How an antibody Fv gains predicted affinity for a bacterial DUF4160 protein

The target is a DUF4160 domain-containing protein from Bacteria, a small domain whose family name marks it as a domain of unknown function. The binder is an antibody Fv, a heavy and a light variable domain. Every structure and every outcome here comes from computation, with no laboratory measurement behind it, so whether any of these designs really binds is unknown.

Target sequence: MPTVLRKNGFRFHFYFADEFEPPHIHVEKGGNGCKFWLQPIGLSRNEGFKQHELNKIYHIIEENHGQLLAAWRTRFGHL

Starting Fv, heavy and light chains: VH: QVQLQQPGAELVKPGASVKLSCKASGYTGGMPYIHWVKQRPGHGLEWIGEISLKRGGANYNEKIQKKATLTADKSSSTAFMQLSSLTSEDSAVYYCARDDHTPPFDVWGAGTTVTVSS VL: DILLTQSPAILSVSPGERVSFSCRASQSVINILHWYQQRTNGSPRLLIKYAKYLASGIPSRFSGSGSGTDFTLSINSVESEDIANYYCQQYFGFRATFGSGTKLEIK

A model of the two together, with the target as the first chain:
Amino acid sequence: MPTVLRKNGFRFHFYFADEFEPPHIHVEKGGNGCKFWLQPIGLSRNEGFKQHELNKIYHIIEENHGQLLAAWRTRFGHL
Amino acid sequence: QVQLQQPGAELVKPGASVKLSCKASGYTGGMPYIHWVKQRPGHGLEWIGEISLKRGGANYNEKIQKKATLTADKSSSTAFMQLSSLTSEDSAVYYCARDDHTPPFDVWGAGTTVTVSS
Amino acid sequence: DILLTQSPAILSVSPGERVSFSCRASQSVINILHWYQQRTNGSPRLLIKYAKYLASGIPSRFSGSGSGTDFTLSINSVESEDIANYYCQQYFGFRATFGSGTKLEIK
Repeated sequence: MPTVLRKNGFRFHFYFADEFEPPHIHVEKGGNGCKFWLQPIGLSRNEGFKQHELNKIYHIIEENHGQLLAAWRTRFGHL
Repeated sequence: QVQLQQPGAELVKPGASVKLSCKASGYTGGMPYIHWVKQRPGHGLEWIGEISLKRGGANYNEKIQKKATLTADKSSSTAFMQLSSLTSEDSAVYYCARDDHTPPFDVWGAGTTVTVSS
Repeated sequence: DILLTQSPAILSVSPGERVSFSCRASQSVINILHWYQQRTNGSPRLLIKYAKYLASGIPSRFSGSGSGTDFTLSINSVESEDIANYYCQQYFGFRATFGSGTKLEIK
């Protein structure tokens, strides 16, 4: 799956999306993974990240929100 | 097509434990997530938790988290739920359902009826 | 957790009538709200995904609407096979929750 952003060892990437699924981003680091919604920003699913790591991920998403949404719309906007 | 196979019934004594299985078949790709749902007679649906068959990570409904333990065997494509310290309030139908990396549960098992009686 | 309140608990209608089911969320779930049908002695079946889109194989007499906190499932001409319990479900929040359900009865 294409990488959208790498920051602080986290890889932000897309996965498959349903035709009507809202904008979101997948994040992985070191065997852990999670999914965040982008509008509004919120945790959808967590696989192994601790709370302080989720907080870091949240802030990275906030700081790069426009870039992530633009990438989503470029990849899935035709759906 | 994807199917989830569950045993039909389990009869257990109070205080015992039971391990319920949910075997996925018909996949042509990676297996996403298995959810467990409890339904007592005459009651609605209660989400118990979910487990990733790929990674083994589980998330639980906090109201009932100490009753259930979710595990997975990736090689057999089987999810398990162990229910411990059973009481009559645990008598219910337990469904497994999958999500395919998206929130709706599009495939459900037939359910396992657990009866806790002395 | 996000609470889903379904009303009414029981709907009793005649065949061919239009019926609507209400689901209200304690906080916004955007459109991450799904509807399931459960017939007596059956497993739940996905009807509506993302508030308003029919799942595969679901008859067009079913429809869904709403966003945010207020959601509606409708059947525009009820058939006897629609006798069932109907549940809304959200998975926008970290953990899934189900509504309490609405039972549809046919007079």

Residues are numbered sequentially along each chain. The site on the target combines strand residues, among them E28, W37, L43, R45, N46 and E47, with loop residues such as Y15, D18, F20, E21, P22 and P40. It is a mixed surface: acidic side chains and one prominent arginine, R45, lie beside greasy and aromatic patches.

In the starting model the heavy chain handles most of the charge. Heavy E50 and heavy D99 form salt bridges with target R45, and heavy R55 forms them with target E28 and E47. Heavy Y33 lies against R45 and E47 and hydrogen-bonds to E47, while the side chain of heavy N59 hydrogen-bonds to the backbone of N46. In CDR-H3, heavy H101 meets Y15 and heavy T102 touches D18. The light chain covers the greasier side. Light I32 sits against P22 and W37, light Y50 and light Y53 cover F20, light F92 rests on W37 and P40, and light F94 reaches L43, R45 and N46. This design is the first reference. Each variant below is compared with the reference of the moment and replaces it only if it is predicted to bind better.

The first variant carries heavy S52E and heavy N59T, both in CDR-H2. Annotation for the pair: predicted affinity-reducing. In the reference, heavy S52 makes only slight contact with target E47, and heavy N59 holds the backbone of N46. The model doesn't place either new side chain reliably, so the contacts can't say what fails. One likely factor is charge, since the mutation at 52 puts an acid near the acidic E47. The pair is not separated, and the reference stays.

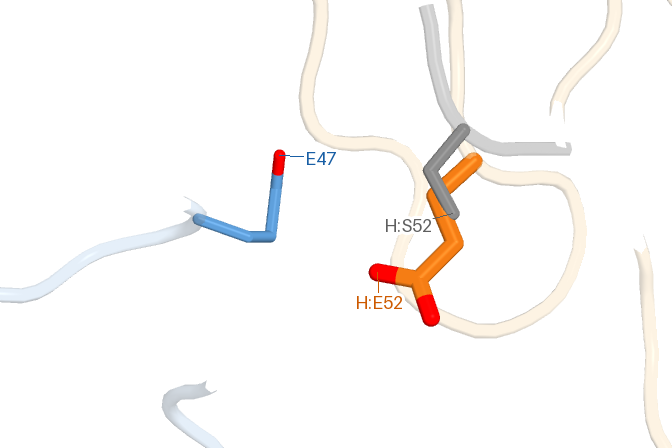
Heavy S52E, with the old side chain in gray, the new one in orange and target residue E47 in blue. Dashes in these pictures mark polar contacts in a single prediction; the text counts only contacts that most of the models share.

The next variant carries heavy N59R and light G93I. In silico, its predicted affinity declines relative to the reference. Heavy N59 again starts with its hydrogen bond to the backbone of N46, and light G93, in CDR-L3, lies close to L43 and S44 with little contact. Neither new residue has a dependable modelled position. Both are much larger than what they replace, so crowding is a plausible cause, but the blame can't be divided between them. The reference is unchanged.

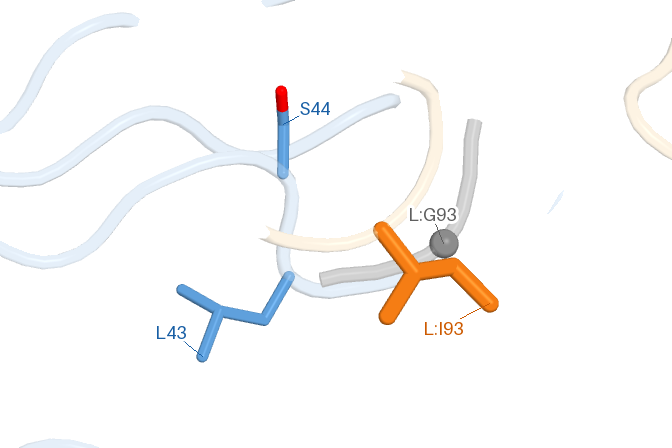
Light G93I beside target residues L43 and S44.

The next variant carries heavy T102S, in CDR-H3. Heavy T102S against this target: no effect, by prediction. Threonine touches D18, whereas the smaller serine hydrogen-bonds to E21 instead. The likely reading is an even trade, with a polar contact gained and a little side-chain contact lost. The reference keeps T102.

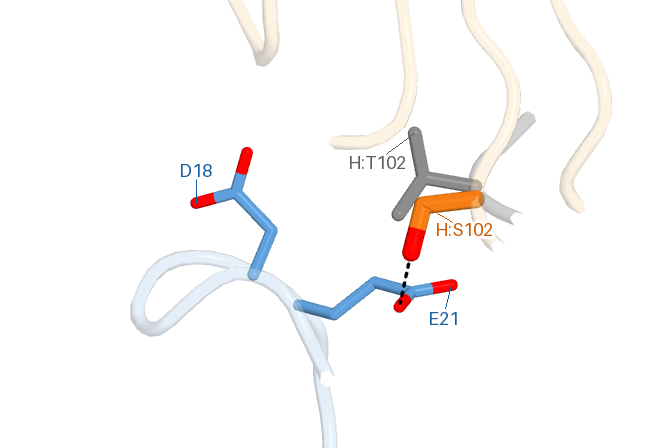
Heavy T102S, with target residues D18 and E21.

The next variant carries light Y53T, in CDR-L2. If it goes ahead, the reference will be matched as a binder of the target, according to the prediction. Tyrosine lies against target F20, and the much smaller threonine still touches it. This suggests that the aromatic ring at 53 adds little that the model values. Y53 remains in the reference.

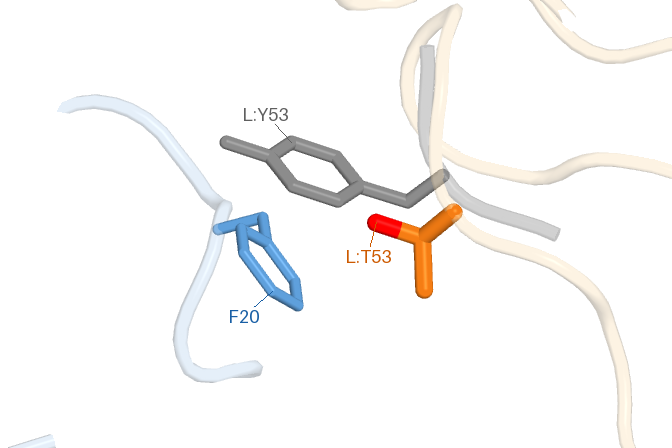
Light Y53T next to target residue F20.

The next variant carries light I32Y and light Y53I. Its predicted grip on the target is looser than before. Light I32, in CDR-L1, starts against P22 and W37, and light Y53 starts against F20. Neither replacement is placed with confidence, so the lost affinity can't be traced to particular contacts. It also can't be assigned to one mutation from this variant alone. Both positions revert to the reference.

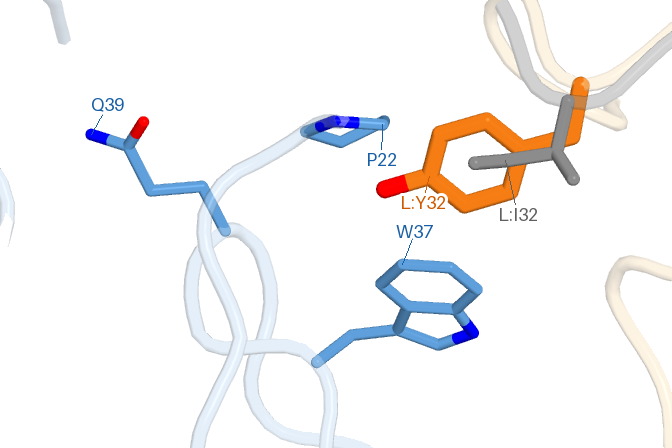
Light I32Y, with target residues P22, W37 and Q39.

The next variant carries heavy T102N. Versus the reference, it is predicted to bind equally well. The asparagine leaves D18, rests against E21 and hydrogen-bonds to K35. Elsewhere, heavy S52 gains a hydrogen bond to E47, while light Y50 loses its contact with D18. These gains and losses may roughly cancel. T102 stays in the reference.

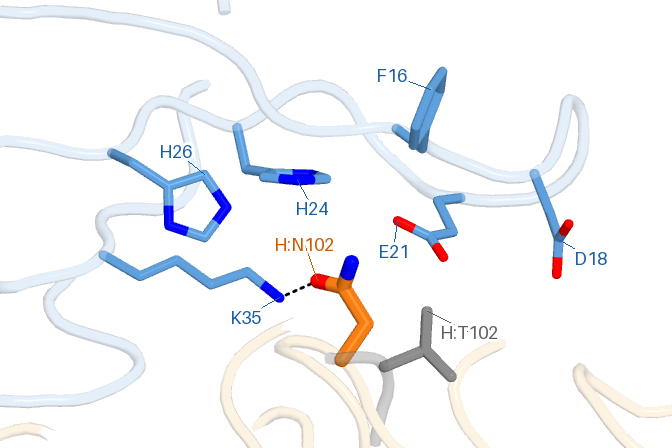
Heavy T102N among target residues F16, D18, E21, H24, H26 and K35.

The next variant carries light Y53F. Annotation for light Y53F: predicted affinity-neutral. Phenylalanine is tyrosine without its hydroxyl, and it keeps the contact with F20, so that hydroxyl probably matters little here. The model also loses the salt bridge between heavy R55 and E28, on the other chain, without a visible cost in the ranking. The reference keeps Y53.

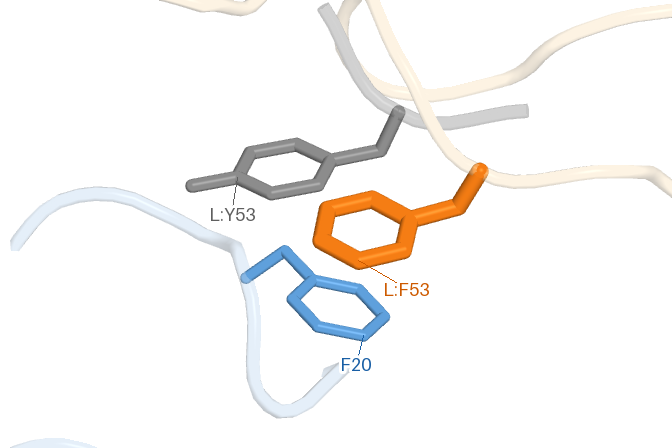
Light Y53F against target residue F20.

The next variant carries heavy D99E and light F92Y, one in each CDR3. In silico, its predicted affinity improves over the reference. Heavy E99 keeps the salt bridge with R45 that D99 made, now from a longer side chain with the same charge. Light Y92 keeps its backbone hydrogen bond to W37 and its ring contact with W37, but no longer touches P40. The listed contacts therefore show no clear source for the gain, and neither mutation can claim it alone. Both are carried forward, and this variant becomes the reference.

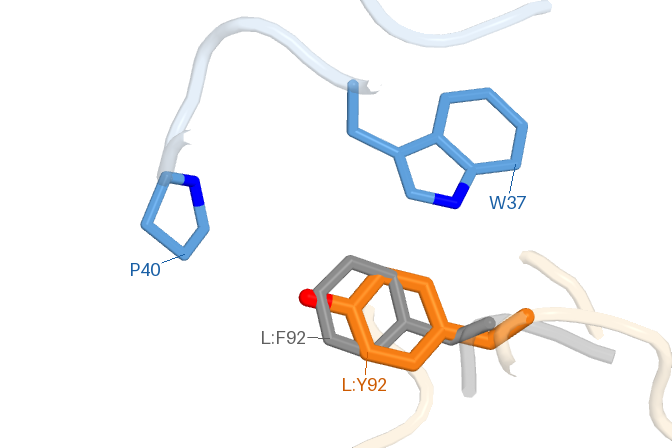
Light F92Y, with target residues W37 and P40.

The next variant carries heavy H35D, in CDR-H1. Heavy H35D against this target: unfavorable, by prediction. Histidine only grazes R45, and the aspartate makes no lasting contact with the target. Heavy T102 gains a hydrogen bond to E21, which doesn't rescue the variant. An acid near an arginine might be expected to help, so the contacts leave this result unexplained. H35 stays.

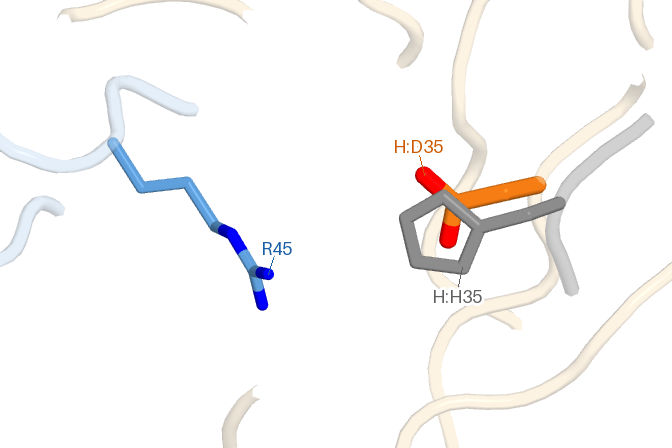
Heavy H35D near target residue R45.

The next variant carries heavy T102P. If it goes ahead, the reference will be matched as a binder of the target, again by prediction. In the current reference T102 rests against E21, and proline touches A17 and D18 as well. The broader contact brings no predicted gain, and the contacts don't show why. T102 remains.

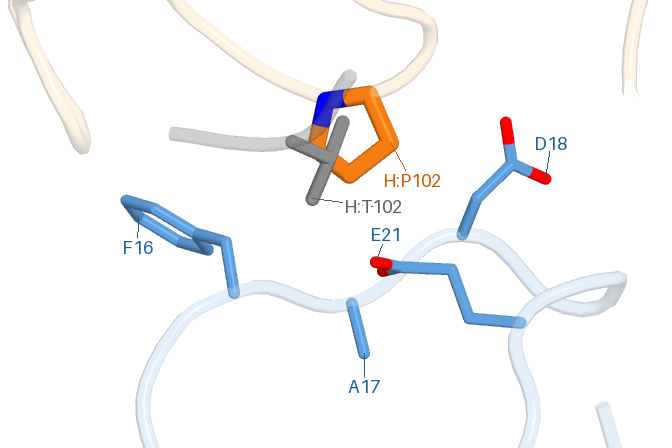
Heavy T102P, with target residues F16, A17, D18 and E21.

The next variant carries light I30F and light Y92A. Its predicted grip on the target is far looser than before. Light I30 has only marginal contact with Q39 and P40, while light Y92 lies against W37 and hydrogen-bonds to it through its backbone. Neither new residue is modelled with confidence. Alanine removes the whole aromatic ring facing W37, which probably contributes to the large loss, though I30F may share in it. The reference keeps I30 and Y92.

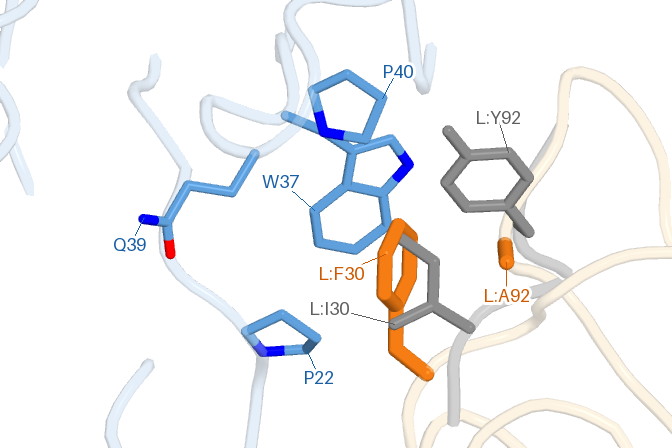
Light Y92A and light I30F, with target residues P22, W37, Q39 and P40.

The next variant carries light I32Y, this time alone. Versus the reference, it is predicted to bind worse. Tyrosine still touches P22 and W37, just as isoleucine does. The changes lie nearby: light N31 loses its hydrogen bond to the backbone of F20, while heavy H101 gains one to the backbone of F16. A plausible reading is that the bulkier, more polar tyrosine fits this greasy spot less well and disturbs its neighbor. I32 stays in the reference.

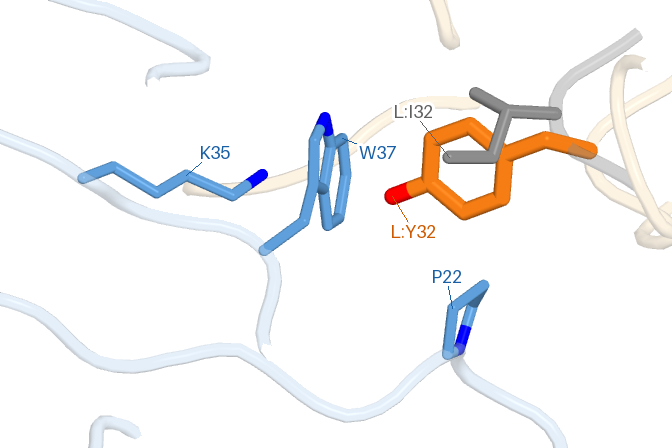
Light I32Y, with target residues P22, K35 and W37.

The next variant carries light F94T, in CDR-L3. Annotation for light F94T: predicted affinity-enhancing. In the current reference the phenylalanine rests against S44, and the threonine touches L43 instead. Heavy E50 also gains side-chain contact with R45. The smaller residue may simply fit this edge better than a large ring. F94T is carried forward in the new reference.

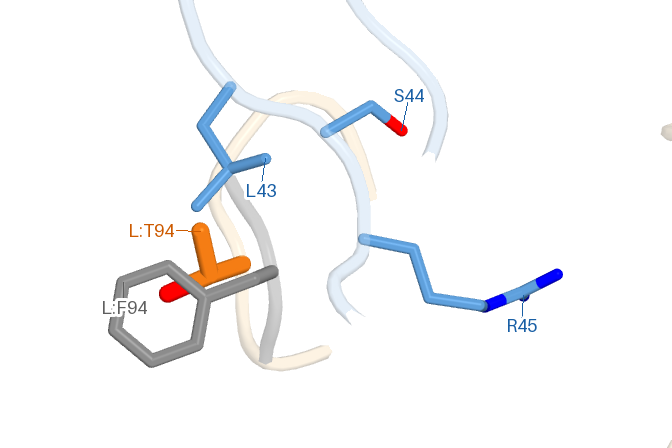
Light F94T, with target residues L43, S44 and R45.

The next variant carries light T94V. In silico, its predicted affinity is on par with the reference. Valine is close to threonine in size and shape but has no hydroxyl, and it keeps the contact with L43. This suggests that at 94 compactness counts for more than polarity. The reference keeps T94.

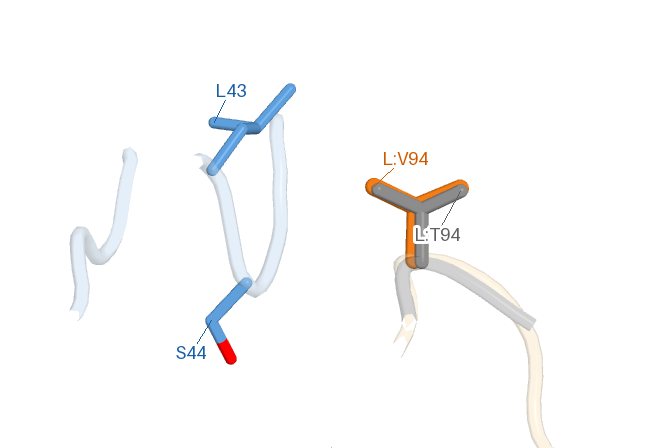
Light T94V beside target residues L43 and S44.

The next variant carries heavy H35S and heavy N59F. The pair against this target: strongly unfavorable, by prediction. Heavy F59 loses the hydrogen bond to the backbone of N46 and finds no lasting contact of its own, and heavy S35 has none either. Heavy Y33 also loses its contact with R45 and heavy H101 its contact with F16, while light Y50 gains a hydrogen bond to E21. Phenylalanine's side chain can't hydrogen-bond, which likely accounts for part of the damage, but H35S can't be cleared. The reference is unchanged.

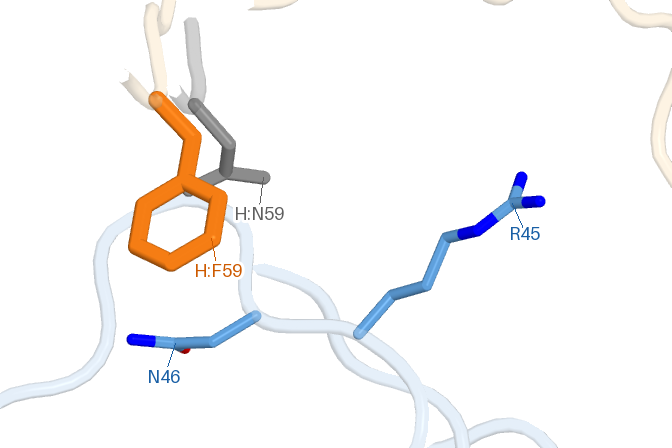
Heavy N59F, with target residues R45 and N46.

The next variant carries light Y50R, in CDR-L2. If it goes ahead, the reference will be the better binder of the target, the prediction says. Tyrosine covers D18, F20 and E21. Arginine keeps F20 and E21 and adds a hydrogen bond to the backbone of F20, but it loses D18. Light N31 and heavy N59 lose their hydrogen bonds to the target backbone, and heavy H101 loses F16. Despite the acids nearby, a positive charge doesn't seem to replace what the aromatic ring offers. Y50 stays.

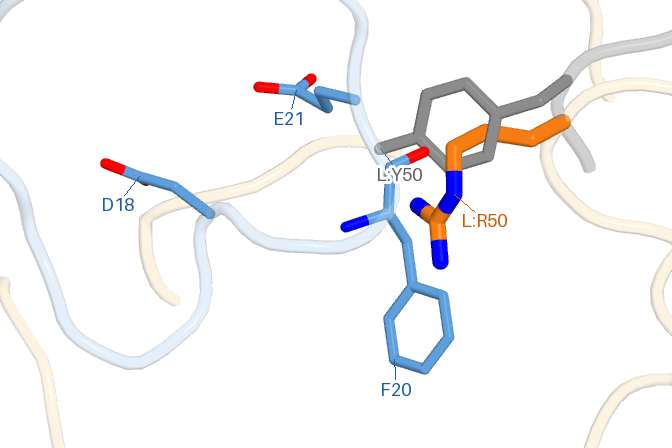
Light Y50R, with target residues D18, F20 and E21.

The next variant carries heavy G57V, in CDR-H2. Its predicted grip on the target is tighter than before. Glycine has no side chain and makes no lasting contact, whereas valine rests against E47. The likely benefit is added side-chain contact where there was none. G57V is carried forward, and the variant becomes the reference.

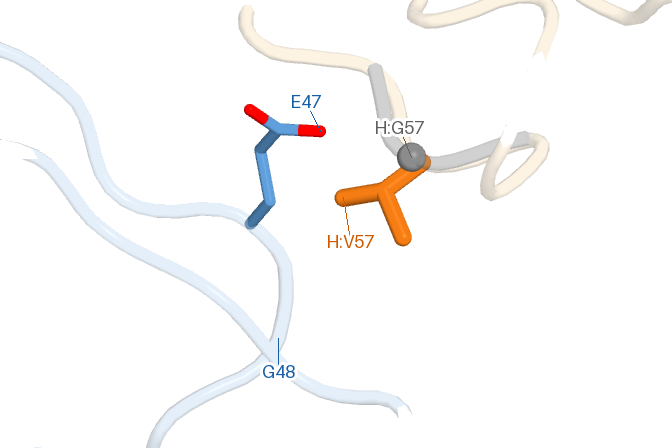
Heavy G57V, with target residues E47 and G48.

The next variant carries heavy P103N and light I32V. Versus the reference, it is predicted to bind better. Light V32 keeps the contacts with P22 and W37 using a slightly smaller greasy side chain. Heavy P103 only skims D18, E21 and K35, and N103 makes no lasting contact at all. Light Y50 shifts from D18 to P22. The contacts don't settle which mutation helps, so the credit stays shared. Both are carried forward.

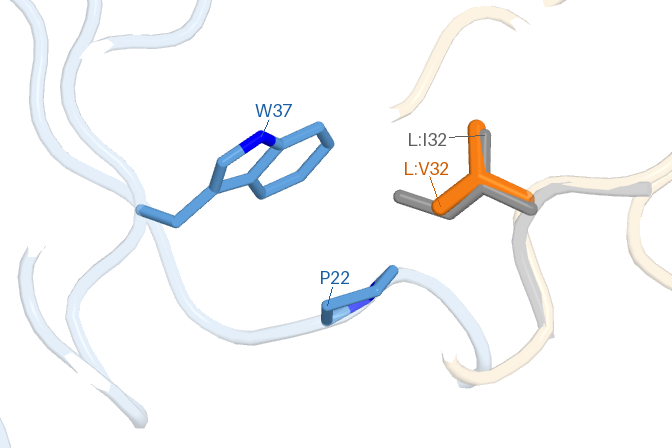
Light I32V against target residues P22 and W37.

This last variant is the overall best. It differs from the starting Fv by heavy G57V, D99E and P103N and light I32V, F92Y and F94T, and it is predicted to bind far better than the start.

Final Fv, heavy and light chains: VH: QVQLQQPGAELVKPGASVKLSCKASGYTGGMPYIHWVKQRPGHGLEWIGEISLKRGVANYNEKIQKKATLTADKSSSTAFMQLSSLTSEDSAVYYCAREDHTNPFDVWGAGTTVTVSS VL: DILLTQSPAILSVSPGERVSFSCRASQSVINVLHWYQQRTNGSPRLLIKYAKYLASGIPSRFSGSGSGTDFTLSINSVESEDIANYYCQQYYGTRATFGSGTKLEIK

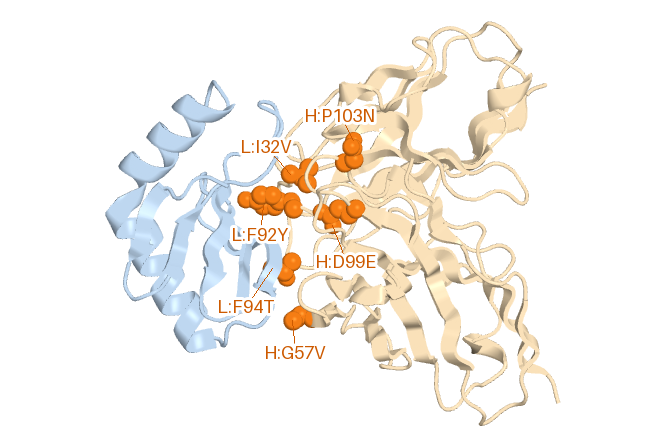
The whole final complex, with the target in pale blue, the binder in pale orange and the side chains that differ from the start as orange spheres.

What does this target want from a binder? The predictions favor opposite charges around its charged center. R45 is met by acids at heavy 50 and heavy 99, with tyrosines at heavy 33 and light 91 beside it. Glutamate at 99 keeps the salt bridge, though its benefit was never separated from that of light F92Y. E28 and E47 are met by arginine at heavy 55. Near E47, a small greasy residue at heavy 57 is favored, while an acid at heavy 52 is a doubtful choice, tested only together with N59T.

Heavy 59 is best left as asparagine, whose side chain holds the backbone of N46. Threonine, arginine and phenylalanine all appear in weaker variants, though always with a second mutation. Histidine at heavy 35 also looks worth keeping: aspartate alone is predicted to weaken binding, and serine appears only in a poor pair.

On the greasy side, the predictions favor a compact aliphatic residue at light 32, against P22 and W37, and disfavor tyrosine. They favor an aromatic residue at light 92 facing W37, with alanine a likely mistake, and tyrosine rather than arginine at light 50 over F20. At light 94, near L43, a compact threonine or valine is preferred to phenylalanine.

Other positions are forgiving. Heavy 102 accepts threonine, serine, asparagine or proline with little predicted change, and light 53 accepts tyrosine, phenylalanine or threonine over F20. Isoleucine at 53 was seen only beside the unfavorable I32Y, so it remains unresolved. The main things to avoid are bulk at light 32 and 94, loss of the ring at light 50 or 92, and loss of the asparagine at heavy 59.